Student: The target is a bacterial protein with a small cysteine-rich domain.

Its sequence, possibly just that domain, is: MNYKFNQNKNCEFFPCHKMENTENFNCLFCYCPLYMLGNECGGKYKYTAGGIKDCSDCILPHIKDVGYDHIQKKMMEVIEIVRNEHLKEIGEEDKIISLK

The starting minibinder, of 94 residues, is: GRREEIEEALREFRRLFGLSDEQFEAVREDFREIRDSKYPSMASFIALALAAIPPEKRGNPEIVRRALRLMLRLKRLSRKGESFDAQMEFIRRQ

Here is the predicted structure of the unmutated complex.
């Protein structure tokens, strides 16, 4: 059993992005957790006129192993953003690790 | 046809949120840009649907459910399968 990989082959949209070898299509990050990083996600995106971040052509988070590793590394940035926002809110700014 | 079904779903989306002409046209444009992607993703259509929910309706689970169902329908209708595209090309040549 591999906690780093999951396929929902019963999903009517599978594979929801184009990939040559669908055996390597990872559904684990169906909603990419890096969406909130905007331009800093490291993936392929474009914005619509209305400001919707469109990741339709991004396969990065769905690539078995490579995509998981990328998400794992970038999640540190997501975690620090959330942690530091909370620390500011409760008046504990002296605990904030430098974001640089 | 498929085009007519897409337009019907978009009008239903407009009615669900009570969108003005200006707001509706903005949603239609965003939908077209997502649909014109090589492989339009469900996640992008979901983002469009959620962004279009007026703030006063965001706490209503029924409104959210109906909005997502409409976007699911729009995603299905926007699927660029070889058989559909080939059929439309064949029809145009007849």
């Amino acid at each position: 059993m591999n906690y780093k990989f999951n396929q929902n082959k019963n999903c009517e949209f599978f594979p929801c992005h184009k990939m040559e070898n669908t055996e390597n299509f990872n559904c684990l990050f169906c909603y990419c957790p890096l969406y909130m990083l905007g331009n800093e996600c490291g993936g392929k995106y474009k914005y619509t006129a209305g400001g919707i971040k469109d990741c339709s052509d991004c396969i990065l988070p769905h690539i078995k192993d490579v995509g998981y590793d990328h998400i794992q590394k970038k999640m540190m940035e997501v975690i620090e953003i959330v942690r530091n926002e909370h620390l500011k809110e409760i008046g504990e700014e002296d605990k904030i690790i430098s974001l640089k | 046809g498929r085009r007519e079904e897409i337009e019907e779903a978009l009008r239903e989306f407009r009615r669900l949120f009570g969108l003005s002409d200006e707001q509706f046209e903005a949603v239609r444009e965003d939908f077209r840009e997502i649909r014109d992607s090589k492989y339009p993703s469900m996640a992008s259509f979901i983002a469009l649907a959620l962004a279009a929910i007026p703030p006063e309706k965001r706490g209503n689970p029924e409104i959210v459910r109906r909005a997502l169902r409409l976007m699911l329908r729009l995603k299905r209708l926007s699927r660029k399968g070889e058989s559909f595209d080939a059929q439309m090309e064949f029809i145009r040549r007849q």

What is the site like?

Tutor: It is mostly loops and strands, including target residues E12 to K18, Y31, and parts of K46 to D57. All structures and effects here come from computed predictions, not measurements.

Student: The first round is A43Q, in binder helix 3. Does it raise binding?

Tutor: It does, greatly, in the prediction. Alanine only grazes target C30, whereas glutamine rests against target Y31 and hydrogen-bonds to the C32 backbone, apparently benefiting from its reach and polar tip. The backbones of binder K38 and Y39 also gain bonds to target D57. This becomes the parent, the design that further mutations build on.

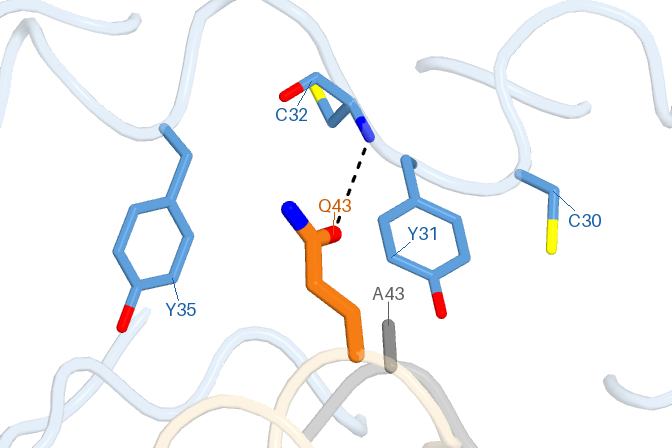
A43Q beside target C30, Y31, C32 and Y35, with the old side chain gray, the new one orange and target residues blue. Each close-up shows one of several predicted models, with close polar atoms joined by dashes; the text goes by what most predictions agree on, which may be fewer bonds.

Student: Is K75E, in helix 4, a stronger or weaker binder than the parent?

Tutor: Far weaker, by prediction. Lysine lies against target F13, but the variant cannot be placed reliably. Repulsion from neighboring target E12 is one possible cause.

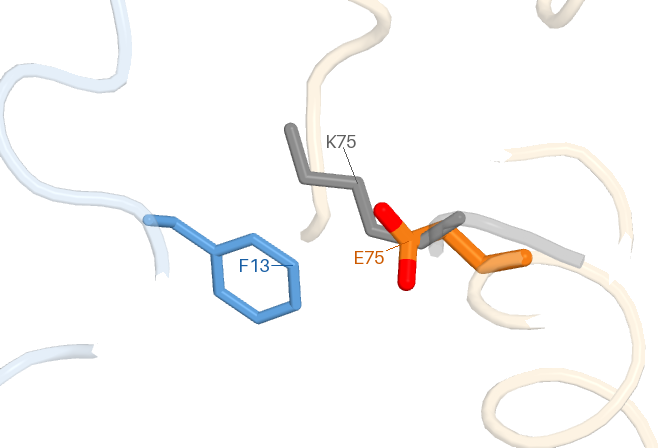
K75E beside target F13.

Student: How does D30N/S41V/S44D/R76Q look for binding?

Tutor: Poor; predicted binding deteriorates sharply. In the parent, D30 hydrogen-bonds to target T48 and G50, S41 to target S56, and S44 to target D54 and C55, while R76 forms a salt bridge with target E12. An aspartate beside D54 might be repelled, but no dependable structure emerges to show that.

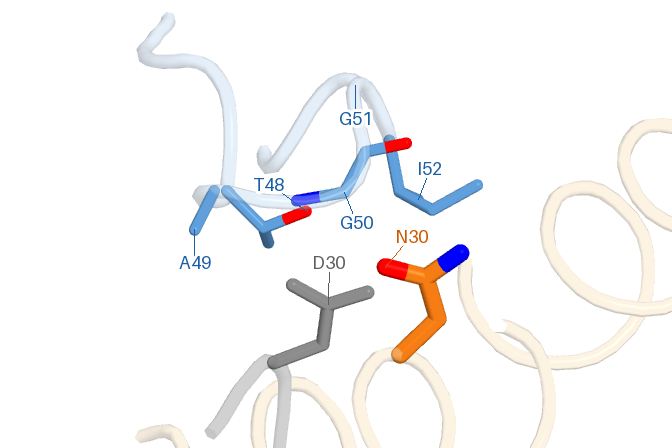
D30N beside target T48 to I52.

Student: Could S37R, in the loop after helix 2, boost affinity?

Tutor: No, it is predicted to reduce it. Serine hydrogen-bonds to target K46 and D54. Arginine makes a salt bridge with D54 but brings positive charge close to K46, and the loop's backbone bonds to target D57 vanish. A small, neutral residue seems to fit better between those opposite charges.

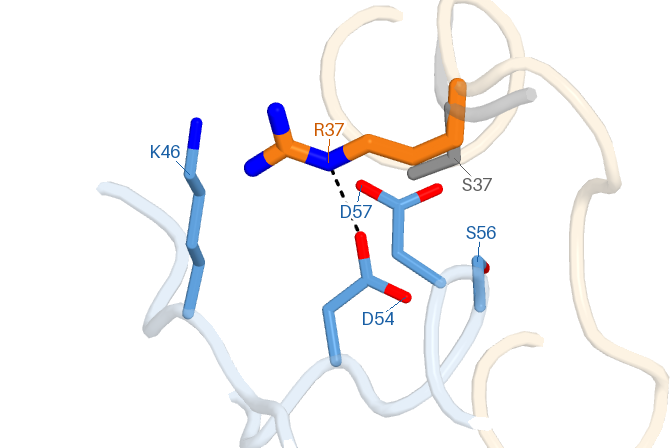
S37R among target K46, D54, S56 and D57.

Student: Does D30N/P40A/Q43V/K75R hold the target more tightly?

Tutor: Seemingly not; its predicted grip loosens greatly, leaving no trustworthy pose. Valine cannot reproduce the side-chain bond from binder Q43 to target C32, though any of the mutations could contribute.

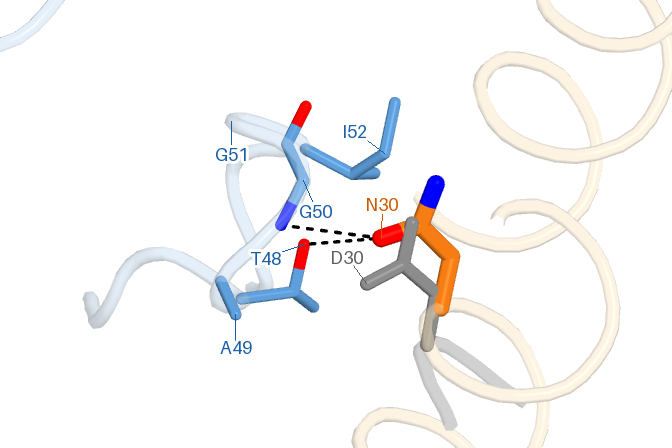
D30N with target T48, A49 and G50.

Student: Would one expect K75A to bind less well than the parent?

Tutor: Yes, weaker binding is predicted. In this parent, alanine loses steady contact with target F13, suggesting that lysine's carbon chain supplies useful packing. Binder K38 also loses its bond to target D57, and binder Q43 switches from target C32 to C30.

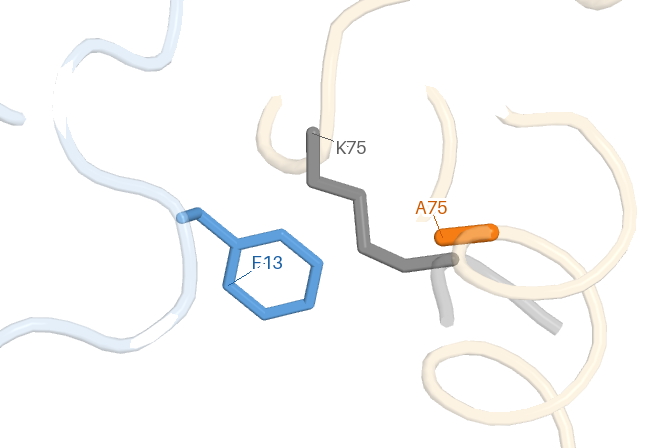
K75A beside target F13.

Student: Tell me whether L72R, in helix 4, raises binding.

Tutor: It doesn't; predicted binding is about flat, so the parent stays. Leucine's packing against target F13 gives way to a salt bridge with target E12, while binder R79 loses its own bridge there. The gains and losses may cancel.

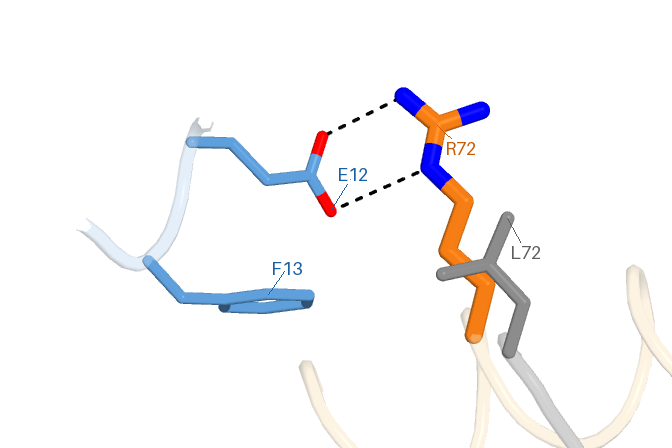
L72R beside target E12 and F13.

Student: Is D30Y/I34F/L48F/K75Q stronger or weaker than the parent?

Tutor: Much weaker in the prediction, with no reliable placement. Binder D30, I34 and L48 sit by target T48, D54 and I52 respectively. Aromatic rings could crowd that surface, but their effects cannot be separated from K75Q.

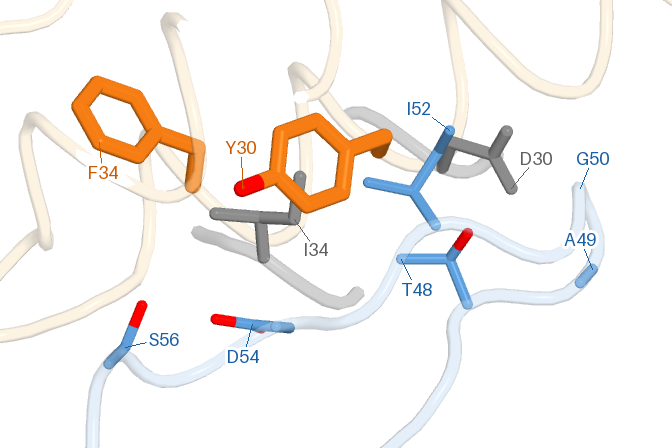
D30Y/I34F near target T48, G50, I52 and D54.

Student: How does Q23E, in helix 2, look?

Tutor: Unremarkable, with predicted binding essentially unchanged. Neither side chain keeps contact with the target, which probably explains the indifference. It is not carried forward.

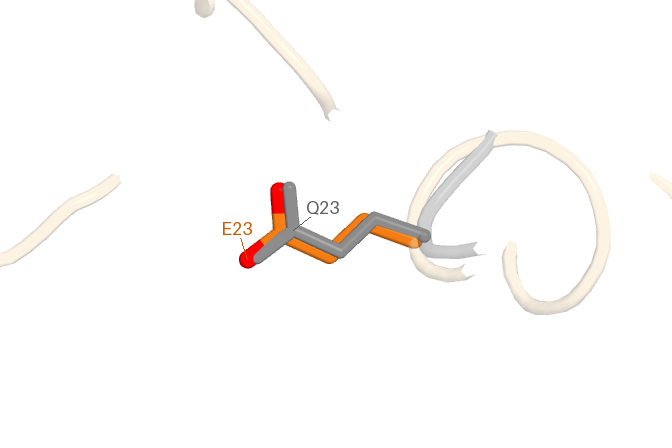
Q23E, with no target residue near enough to draw.

Student: Could D30L/S37A/Q43T/Q87Y boost affinity?

Tutor: No, a large drop is expected, and the bound arrangement is uncertain. Leucine and alanine cannot supply the side-chain hydrogen bonds of binder D30 and S37, and threonine lacks glutamine's reach. Binder Q87 only brushes target E12 and F14 in the parent. No single cause is isolated.

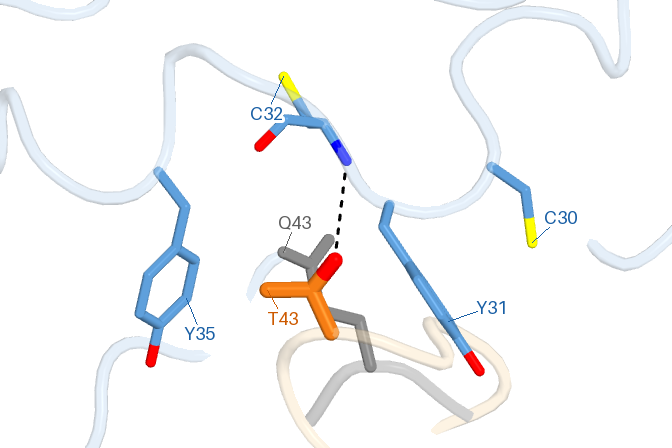
Q43T beside target C30, Y31, C32 and Y35.

Student: Does D30T/Y39W/A47I/R79L hold on more tightly?

Tutor: Seemingly not; the modelled grip is far looser, without a credible pose. Leucine cannot keep the salt bridge from binder R79 to target E12. Extra bulk might also fit badly where binder Y39 meets target H17 and K18, or where binder A47 approaches target Y35 and I52.

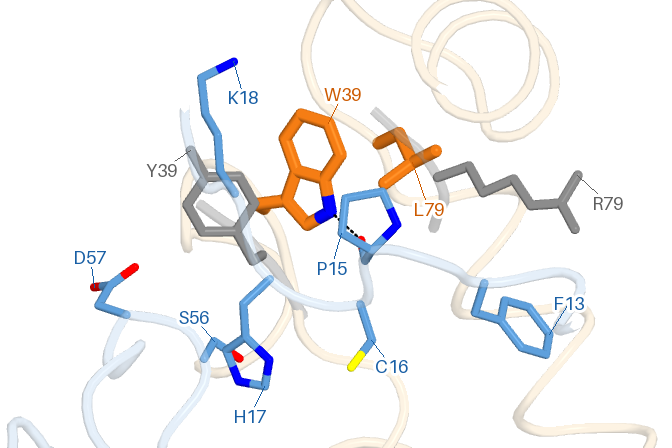
Y39W/R79L near target F13, H17, K18 and D57.

Student: Would one expect R76Y, in helix 4, to bind less well?

Tutor: Yes, much weaker binding is predicted. Tyrosine still touches target F13 but gives up arginine's packing and salt bridge with target E12. Binder R79 loses its bridge too, and binder Y39 its bond to target D57. Arginine seems to suit this spot by serving both the ring and the acid.

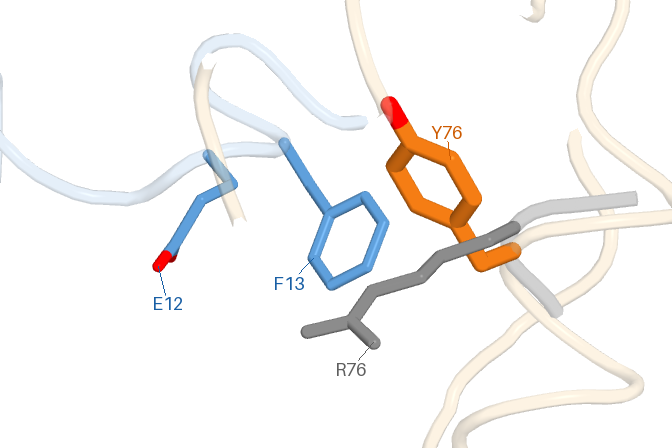
R76Y beside target E12 and F13.

Student: Say whether D30E/E33D/Y39H/A47V raises binding.

Tutor: It doesn't; it lowers predicted binding steeply. In the parent's helix 2, D30 and E33 lean on target T48 and bond to the backbone of G50 and A49. The swapped acids keep their charge, so length may matter, but the pose is unresolved and the other mutations could be responsible.

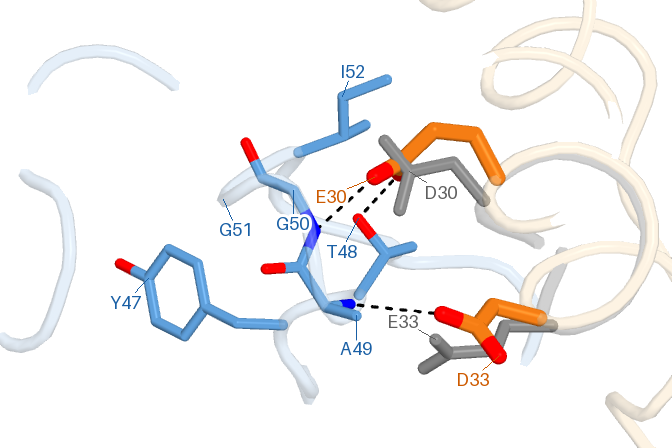
D30E/E33D beside target Y47 to I52.

Student: Is E29R/K38P/M42P/K75A stronger or weaker than the parent?

Tutor: Stronger, by prediction, and it becomes the new parent. Binder R29 settles against target A49, and binder P42 against target F13 and C16, where their predecessors made only glancing contact. The loop's bonds to target D57 go, but binder Y39 gains a bond to the target's P15 backbone.

Binder A75 now reaches F13, although K75A alone was unfavorable. Perhaps the prolines, which restrict the backbone, reseat the loop and the start of helix 3. The credit belongs to the combination.

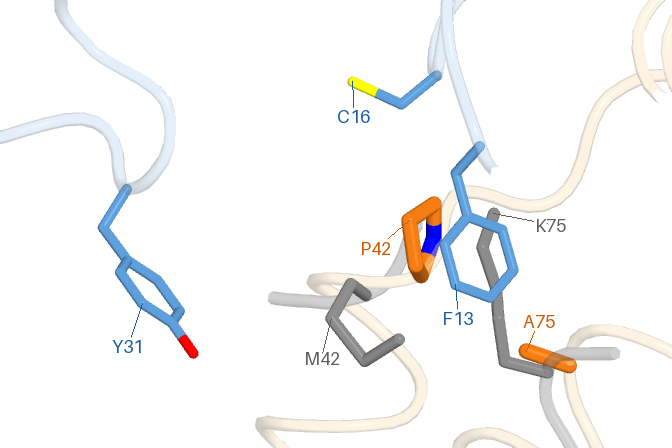
M42P/K75A near target F13, C16 and Y31.

Student: How does P38N/Y39F/P40E/Q43S look on that parent?

Tutor: Poor; computed binding falls a long way. Phenylalanine lacks tyrosine's hydroxyl and loses the bond to target P15. Serine gives up glutamine's packing on target Y31 and its bond to C30, and binder S41 loses its bonds to target S56. New backbone bonds from binder N38 and E40 to target D57 and C16 apparently cannot compensate.

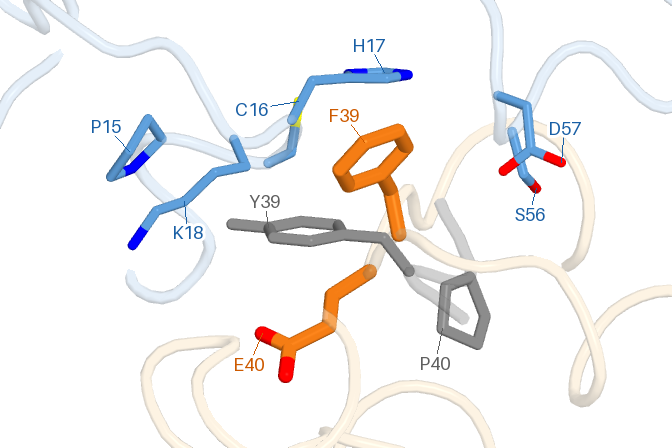
Y39F/P40E near target P15 to K18, S56 and D57.

Student: Could D30N/E33L/R76L/F90L boost affinity?

Tutor: No, it is expected to reduce it severely, and no convincing complex emerges. Leucines cannot make binder E33's bond to target A49 or binder R76's bridge to target E12. The ring of binder F90, lying along target N10, C11 and E12, also goes. Their separate costs are unknown.

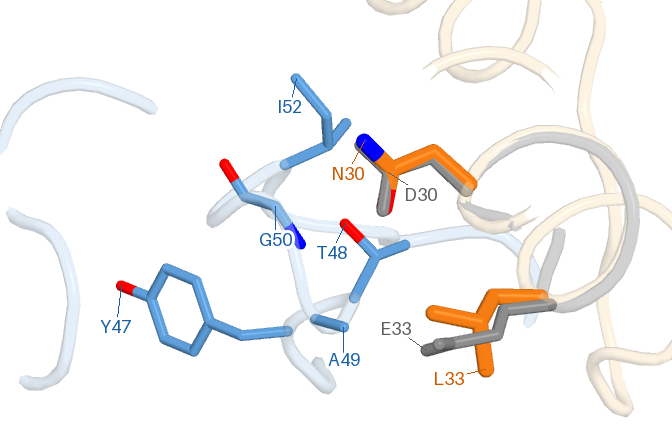
D30N/E33L laid onto the parent's pose, near target T48, A49 and G50.

Student: Which design is best overall?

Tutor: The one carrying E29R/K38P/M42P/A43Q/K75A, predicted to bind far better than the start.

Its sequence is: GRREEIEEALREFRRLFGLSDEQFEAVRRDFREIRDSPYPSPQSFIALALAAIPPEKRGNPEIVRRALRLMLRLARLSRKGESFDAQMEFIRRQ

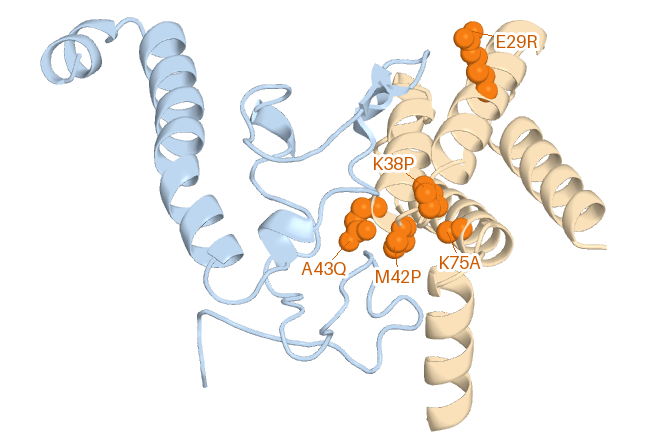
The final complex, with the target pale blue, the binder pale orange and side chains that differ from the start as orange spheres.

Student: What does this target want from a binder?

Tutor: The predictions most clearly favor glutamine at binder position 43, reaching target Y31 and nearby backbone, and arginine at 76, spanning target E12 and F13. They also favor small, polar serine over arginine at 37. Nonpolar packing around F13 comes from binder P42, L72 and A75, though P42 and A75 are favored only as part of their combination.

The best model also uses binder D30 and E33 as acids at target T48 to G50, binder Y39 at target P15, binder S41 and S44 as small hydroxyls at target D54 to S56, and binder F90 as a ring along target N10 to E12. These change only in groups, so their individual importance is less certain. The predictions discourage glutamate at binder position 75, tyrosine at 76, and replacing several hydrogen-bonding side chains at once.